Designing a minibinder against human SETD9

The target is human SET domain-containing protein 9 (SETD9), with this sequence: MPGRLLRGLWQRWRRYKYRFVPWIALNLSHNPRTLRYVPEESKDKVISDEDVLGTLLKVFQALFLNDFNKQSEILSMLPESVKSKYQDLLAVEHQGVKLLENRHQQQSTFKPEEILYKTLGFSVAQATSSLISAGKGVFVTKGLVPKGAVVSMYPGTVYQKYEPIFFQSIGNPFIFRCLDGVLIDGNDKGISKVVYRSCNGRDRLGPLKMSDSTWLTSEIHNPLAVGQYVNNCSNDRAANVCYQEFDVPAVFPIELKQYLPNIAYSYDKQSPLRCVVLVALRDINQGEELFSNYYTIVS

The starting design is an 84-residue minibinder: SKVRVTIEGSDPEKVREIVDRAVEIAEELGGEVVIRIEWRGDTVKVYIVVEGLSEEDAKRLAEEIRKIAEELGVKVEVKIKPEK

The predicted pose of the binder on its target:
């Protein structure tokens, strides 16, 4: 009688222990786990969620239109409410391509970095960090970044605060903890890479992808999706960006979801997809490296 | 050939070691890997599918996974299927 009740509670605790216990507790051995986080006072938003959304939609729309000939096939598979947004472009493409084929060949695609520059007035990219210890950093490669601009996005698989992040966290310096305990695994290698790809394949609708997996490759389609390589500030290198959390609204255009560098680990549609953007704290000149203020917990 | 692996264990670090090795071999062989990780009670359960392998490479992958699982005392089920 008492043993049966206690056994039931013990079994629920064991499931709870691994489901709700932070990933740090799963590393009870000497395997290091790391966790990036920001202090509570840094959670004040520099720009509104509407400004973040507007910037992402502007960039993603420009990326989509840059490759429109490939996107028109995807649009044919979508509801009329989506296709009607592009009816004029679909009609012009159908007729204009026949009349202007030579010009069409040269104007059909720009590199994603060029689209970013044309859209926001600046571009960013990964390169070897200016820090002596080597490794990647993120640089402003073209143009000027104004204070308050969305400069980058932190890519990766998103885990809700009640979801344990299992052994993906071992030896992984790219796990970002949001203020409410949501985790983003921004590692582009090993099991983290495979997990993201598996989730992306789970959620795709035929040729339409519900997230961007190209941040895992050398040919990224969303040039903002390099935020996991922004290095920590120091006394000699003051932070020039901050992190800002953003929940993707339910009305986000389905045809633009292919550029979101985040995907939920669970197929739980009750929670909005969390993204993290990096926002400029001051004007940032061409050639400057980006630095943020984050802390690392090692366990 | 397609290799399906199911791994079940109560020690997450031992299960991770098998998963890491399986992914490493599959990528070396040029296979496309799909993975899902679940927690079921006091055990972790991992489903791995590797596609795009020759029959010989699929057997090699299956053999290596079974070997590592036996050494670690972890339950695995490995099946090889044609890809059509």
């Amino acid at each position: 009688m008492p043993g049966r009740l206690l056994r039931g509670l013990w079994q629920r605790w064991r499931r709870y222990k691994y489901r709700f216990v932070p990933w740090i507790a799963l590393n009870l051995s000497h395997n290091p786990r790391t966790l990036r986080y920001v202090p509570e006072e840094s959670k004040d938003k520099v720009i509104s969620d509407e400004d973040v959304l507007g910037t992402l939609l502007k960039v993603f729309q420009a990326l989509f239109l840059n490759d429109f000939n490939k996107q028109s096939e995807i649009l044919s598979m979508l509801p009329e409410s989506v296709k009607s947004k592009y009816q004029d472009l679909l009609a012009v493409e159908h007729q204009g391509v026949k009349l202007l084929e030579n010009r069409h060949q040269q104007q059909s695609t720009f590199k994603p970095e060029e689209i970013l520059y044309k859209t926001l007035g600046f571009s960013v990219a990964q390169a070897t960090s200016s820090l002596i210890s080597a490794g990647k950093g993120v640089f402003v490669t073209k143009g000027l970044v104004p204070k308050g601009a969305v400069v980058s996005m932190y890519p990766g698989t998103v885990y809700q605060k009640y979801e344990p992040i299992f052994f993906q966290s071992i030896g992984n310096p790219f796990i970002f903890r949001c203020l409410d305990g949501v985790l983003i695994d921004g590692n582009d290698k090993g099991i983290s890479k495979v997990v993201y790809r598996s989730c992306n394949g789970r959620d795709r609708l035929g040729p339409l992808k519900m997230s961007d997996s190209t941040w895992l490759t050398s040919e990224i389609h969303n040039p903002l999706a390099v935020g996991q390589y922004v290095n920590n500030c120091s006394n000699d290198r003051a932070a020039n960006v901050c992190y800002q959390e953003f929940d993707v609204p339910a009305v986000f255009p389905i045809e633009l979801k292919q550029y979101l560098p985040n995907i939920a680990y669970s197929y739980d549609k009750q929670s909005p997809l969390r993204c993290v953007v990096l926002v400029a704290l001051r004007d940032i000149n061409q050639g400057e490296e980006l630095f943020s203020n984050y802390y690392t917990i090692v366990s | 050939s397609k290799v399906r692996v199911t791994i079940e264990g109560s020690d997450p670090e031992k299960v991770r070691e098998i998963v890491d090795r399986a992914v490493e071999i599959a990528e070396e062989l040029g296979g496309e890997v799909v993975i899902r990780i679940e927690w079921r009670g006091d055990t972790v359960k991992v489903y791995i599918v590797v596609e795009g392998l020759s029959e010989e490479d699929a057997k090699r992958l299956a053999e290596e996974i079974r070997k590592i699982a036996e050494e670690l005392g972890v339950k695995v089920e490995v099946k090889i299927k044609p890809e059509k």

The site on SETD9 is mostly helical. One stretch presents the hydrophobic side chains of F166, F167 and I170, another presents I191, V194 and V195 alongside the polar K193, R197 and S198, and Y18 and Y265 also contribute. None of these binders has been made or assayed, so every structure and outcome here is a prediction.

The starting binder meets this surface with its first helix and second strand. From the helix, R16, V19 and V23 rest against the target's F167, I170, I191 and V194. From the strand, V33, I35, I37 and W39 add hydrophobic contacts, while the backbones of I35 and I37 hydrogen-bond to the target's S198 and Y265, respectively. Each mutant is built on the best design so far and compared with it, and all mutations are in the binder.

The first mutant combines P12K, E13S and V23Y in the first helix with V33W in the second strand, and per the calculations it appears to compromise binding severely. Originally, P12 grazes target F167, E13 hydrogen-bonds to target N31, and both valines sit against target V194. The mutant cannot be placed reliably, so there are no new contacts to read. Two large aromatics may crowd V194, though no single mutation can be blamed. The starting design stays.

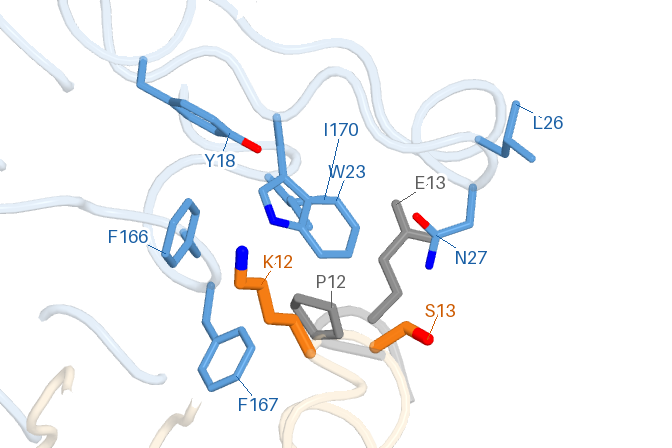
P12K and E13S near target Y18, F166, F167 and I170, with old side chains in gray, new ones in orange and target residues in blue. Throughout, dashed lines are the polar contacts of just the one model drawn; some don't hold up in repeat predictions, and the text doesn't count them.

With R16I in the helix and I35A and I37S in the strand, predicted binding goes down sharply. The original side chains cover much of the hydrophobic surface: R16 lies on target F167 and I170, I35 on target V194 and V195, and I37 on target F166 and F167. No dependable pose emerges for the mutant, plausibly because alanine and serine are too small to replace that packing. These mutations are dropped.

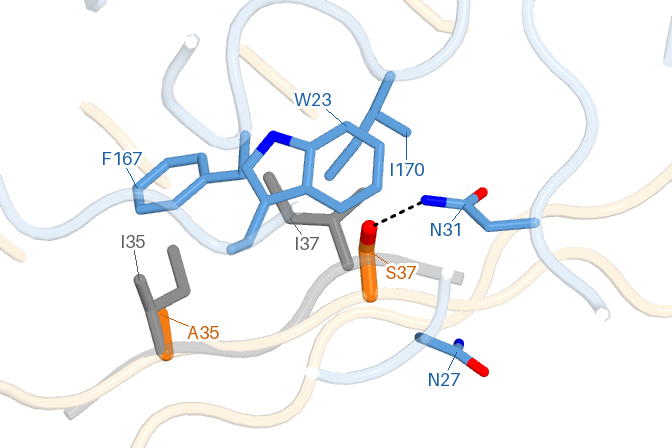
I37S and I35A, with the old binder overlaid on the new pose and target W23, N27, N31, F167 and I170 drawn.

What W39L, R40S, T43R and V44W produce together is tighter predicted binding. In the second strand, W39 gives up its packing on target Y18 and F166, and the leucine only brushes target P164. In the third strand, V44 hardly reaches target F167, whereas W44 lies against the target's P164, F166 and F167. Binder R36 also gains packing and a hydrogen bond with target Y265. Positions 40 and 43 have no persistent contact before or after. Moving the large ring to the neighbouring strand may cover the phenylalanines better, but the mutations are not separated, and all four are carried forward.

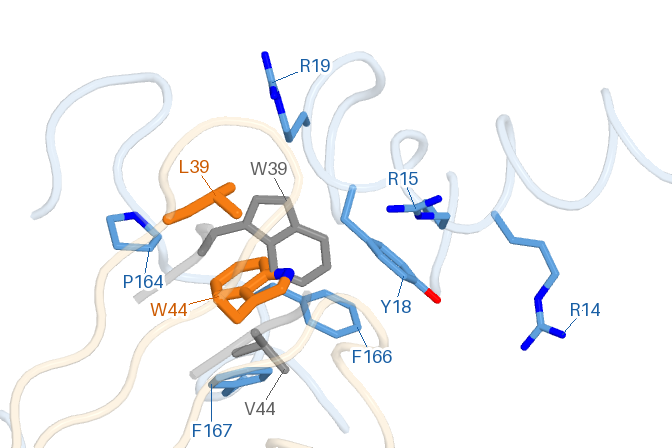
W39L and V44W beside target Y18, P164, F166 and F167.

The R21E mutant shows essentially unchanged binding in the model. This helix position makes no lasting contact with the target as either arginine or glutamate, which probably explains why reversing its charge matters so little. Hydrogen bonds appear elsewhere, from binder E13 to target N31 and from binder R16 to the backbone of target I170, without evident benefit. R21 stays.

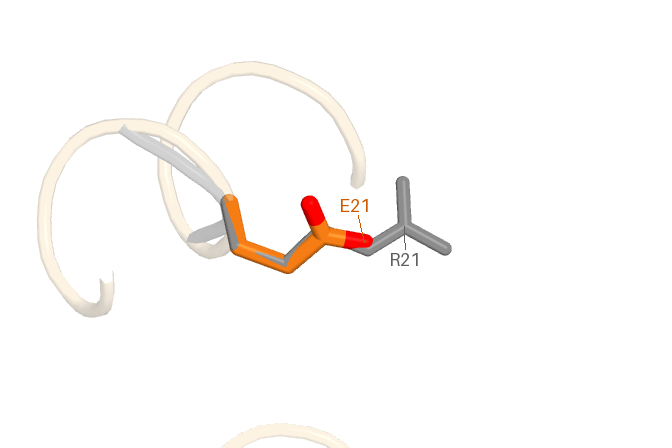
R21E, with the old binder overlaid on the new pose and no target residue near enough to draw.

By the calculations, I37V appears to compromise binding badly. In the second strand, I37 presses its side chain against target F167 and hydrogen-bonds through its backbone to target Y265. Valine is just one carbon smaller and suits a strand well, yet the binder no longer finds a convincing pose. This suggests that the reach of isoleucine matters here, and it is retained.

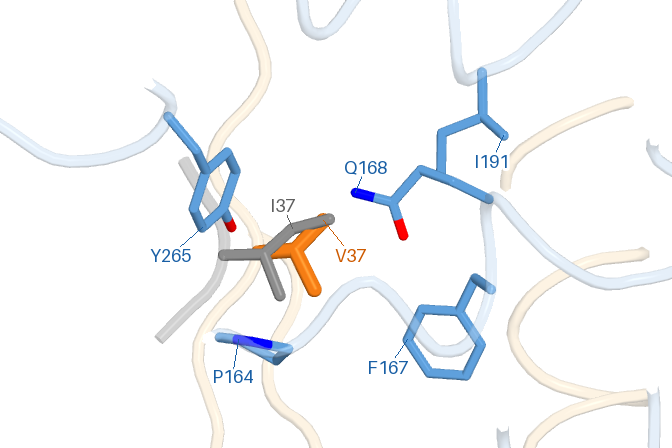
I37V among target P164, F167, Q168, I191 and Y265.

With the helix mutations E13L and V19I, predicted binding stays about where it is. E13 has no stable partner in the best design so far, while L13 reaches the target's Y16, F20 and I170. Position 19 touches target I191 with either side chain. Other helix contacts form, but binder I35 loses target V195. The added hydrophobic contact brings no clear advantage, and the pair is not kept.

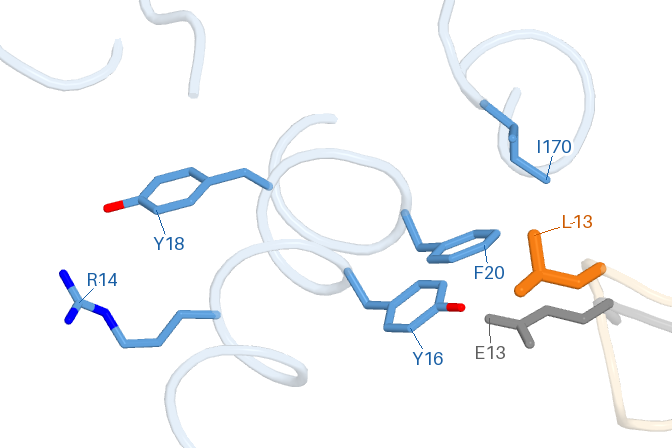
E13L with target Y16, Y18, F20 and I170.

Combining E13L, V34Y and V46I produces tighter modelled binding. This time L13 only skims target I170. In the strands, two marginal contacts fill out, with Y34 settling on target S198 and I46 on target F167. The pose shifts, so that binder V23 meets target V194 and binder I37 meets target I191. Binder R36 loses its hold on target Y265 but also moves clear of the like-charged target R202. Better strand packing and less repulsion could both contribute, and all three mutations are carried forward.

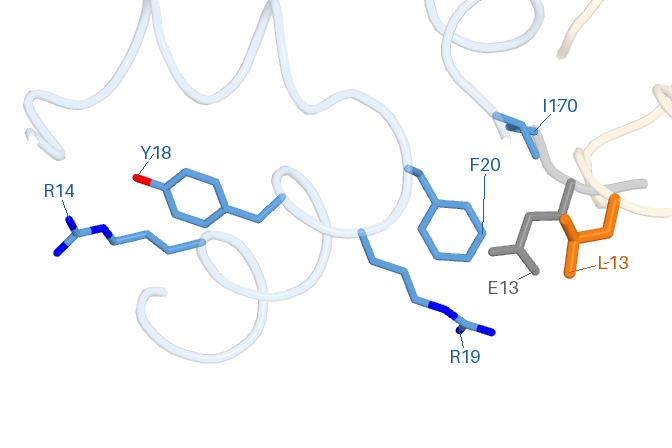
E13L with target R14, Y18, R19, F20 and I170.

The mutant carrying V15I, V19I and L39Y shows much the same predicted binding. In the helix, I15 keeps the valine's contact with target F167, and I19 reaches that ring as well as target I191. In the strand, Y39 finds target R19, where leucine has no steady partner. However, binder E27 loses its salt bridge to target R197 and binder I37 leaves target I191, so gains and losses may cancel. The set is not adopted.

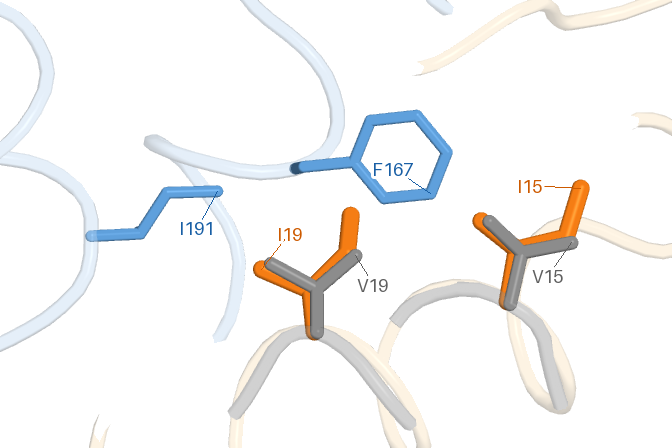
V19I and V15I next to target F167 and I191.

Taken alone, V15I appears to boost computed binding slightly. Both side chains lean on target F167, and no new partner appears. The extra carbon presumably fills the space beside the ring a little better. I15 joins the best design so far.

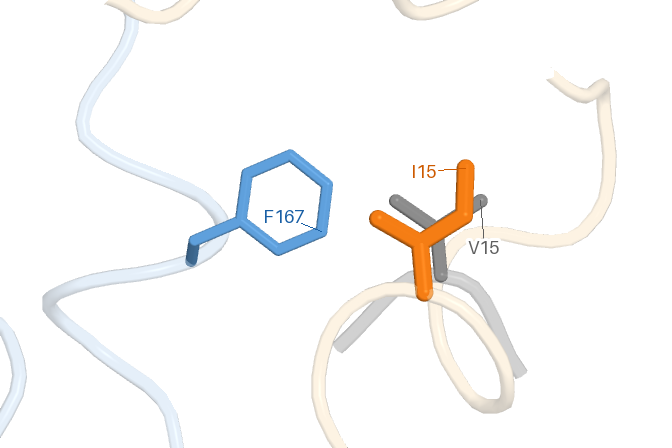
V15I beside target F167.

With L39W, which restores the starting residue, predicted binding probably goes down. In this comparison the leucine rests on target Y18, while the tryptophan holds no consistent contact. Binder R16 also loses its packing on target F167, although binder L13 picks up target H30. With W44 already on the binder's adjacent strand, there may be little room for a second tryptophan. L39 stays.

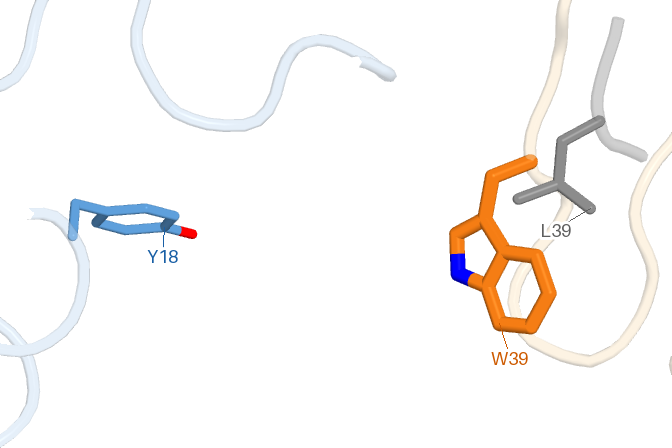
L39W beside target Y18.

What V23I and L39Y produce is stronger predicted binding. In the helix, V23 contacts target G190 and V194, whereas I23 contacts target I191 and V194, a good chemical match between branched aliphatic side chains. Y39 loses the leucine's contact with target Y18 and gains no steady replacement. The contacts point toward I23 as the useful change, but V23I is not tested alone. Both are carried forward.

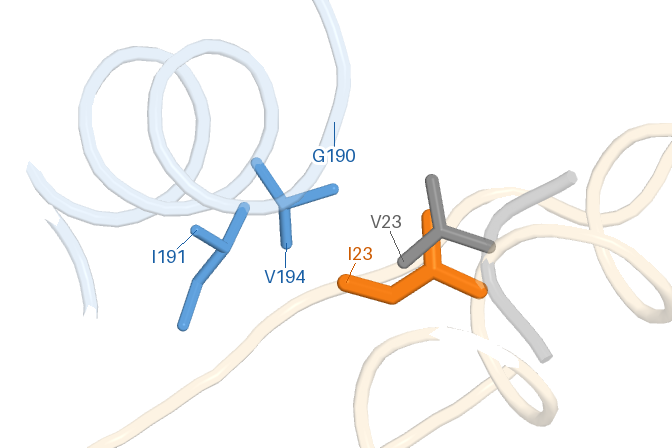
V23I with target G190, I191 and V194.

The L13V, R16V and I37Y mutant shows greatly reduced binding in the model. Y37 looks well engaged, touching the target's P164, F167, Q168 and Y265 and making several hydrogen bonds. In the helix, though, V13 loses a faint contact with target I170. V16 still touches target F167 but gives up the arginine's hydrogen bond to that residue's backbone and its packing on target I170. Binder P12 and I23 lose contacts too. Removing the arginine may loosen the helix, or the bulky tyrosine may lever it away, and this mutant cannot distinguish the two. None of its mutations is kept.

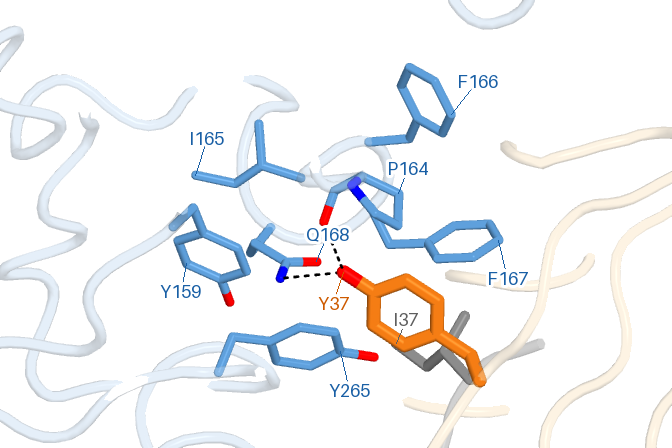
I37Y among target P164, F166, F167, Q168 and Y265.

According to the prediction, W44L appears to improve binding slightly. On the third strand, tryptophan covers target F166 and F167, while leucine sits against target Y18 and F167. Binder Y39 now reaches target P164, and D42 in the binder's loop forms a salt bridge with target K17. The smaller hydrophobic residue may let this end of the hairpin settle closer. L44 is carried forward.

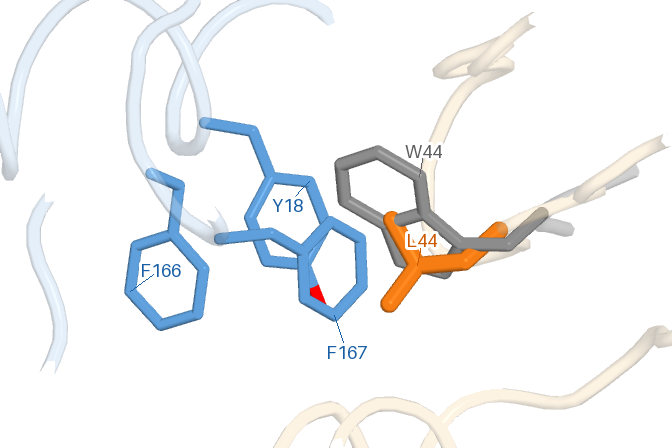
W44L with target Y18, F166 and F167.

With V19Y, computed binding stays roughly level. The tyrosine keeps the valine's contact with target I191 and extends to target F167. Some peripheral contacts appear, but binder R16 loses its hydrogen bonds to the target backbone and binder Y39 leaves target Y18. As in the mutants containing V19I, extra bulk seems tolerated without being useful, and V19 stays.

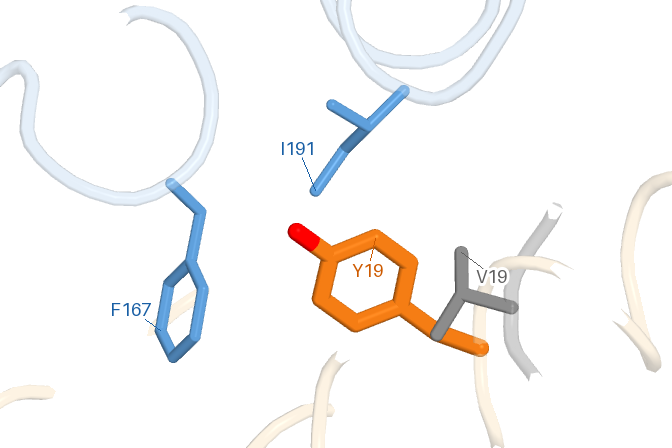
V19Y next to target F167 and I191.

I23A produces much weaker predicted binding. The isoleucine nestles against the target's G190, I191 and V194, and alanine keeps none of those contacts. The losses extend along the binder's helix: R16 loses its hydrogen bond to target I170, V19 its packing on target I191, and E27 its salt bridge with target K193. New polar contacts from the strand do not compensate. I23 seems to help seat the whole helix, and it is retained.

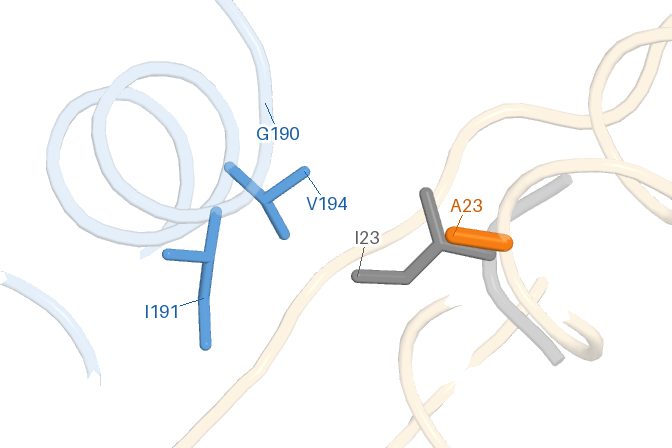
I23A with target G190, I191 and V194.

The best design overall is therefore the one obtained with W44L. It carries E13L, V15I, V23I, V34Y, W39Y, R40S, T43R, V44L and V46I relative to the start, and is predicted to bind far better, with a confidently modelled interface.

Its sequence is: SKVRVTIEGSDPLKIREIVDRAIEIAEELGGEVYIRIEYSGDRLKIYIVVEGLSEEDAKRLAEEIRKIAEELGVKVEVKIKPEK

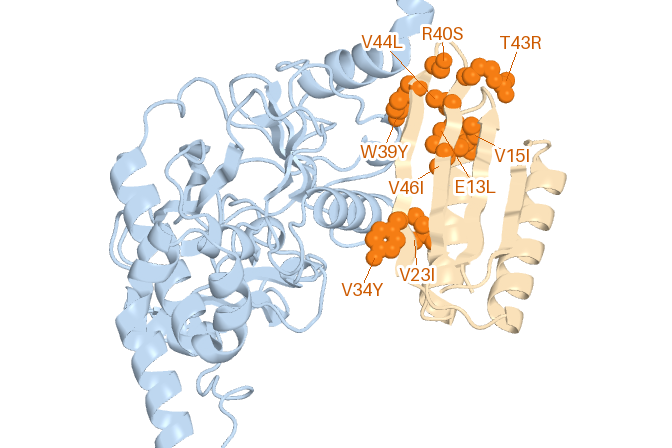
The whole final complex, with the target in pale blue, the binder in pale orange and side chains that differ from the start as orange spheres.

The predictions favor a binder that covers two hydrophobic patches on SETD9, mostly with medium-sized aliphatic side chains. Around target F167 sit the binder's P12, I15, I37, Y39, L44 and I46, along with R16, which both packs there and hydrogen-bonds to the backbone of target F167 and I170. Against target I191, V194 and V195 sit the binder's V19, I23, V33 and I35. At the edges, binder Y34 lies on target R197 and S198, the backbone of binder I35 bonds to S198, and the binder's acidic E27 and D42 pair with the target's basic K193, R14 and K17.

The clearest predicted preferences are for isoleucine at binder positions 23 and 37, with slight gains from isoleucine at 15 and leucine at 44. Keeping R16 and I35 looks prudent, although they are only changed in combination. The predictions argue against trimming I23 or I37, and probably against tryptophan at 39 beside another at 44. They also suggest caution with large aromatics at 23, 33 and 37, each seen only in a combination that fares far worse, and they give no reason to enlarge position 19.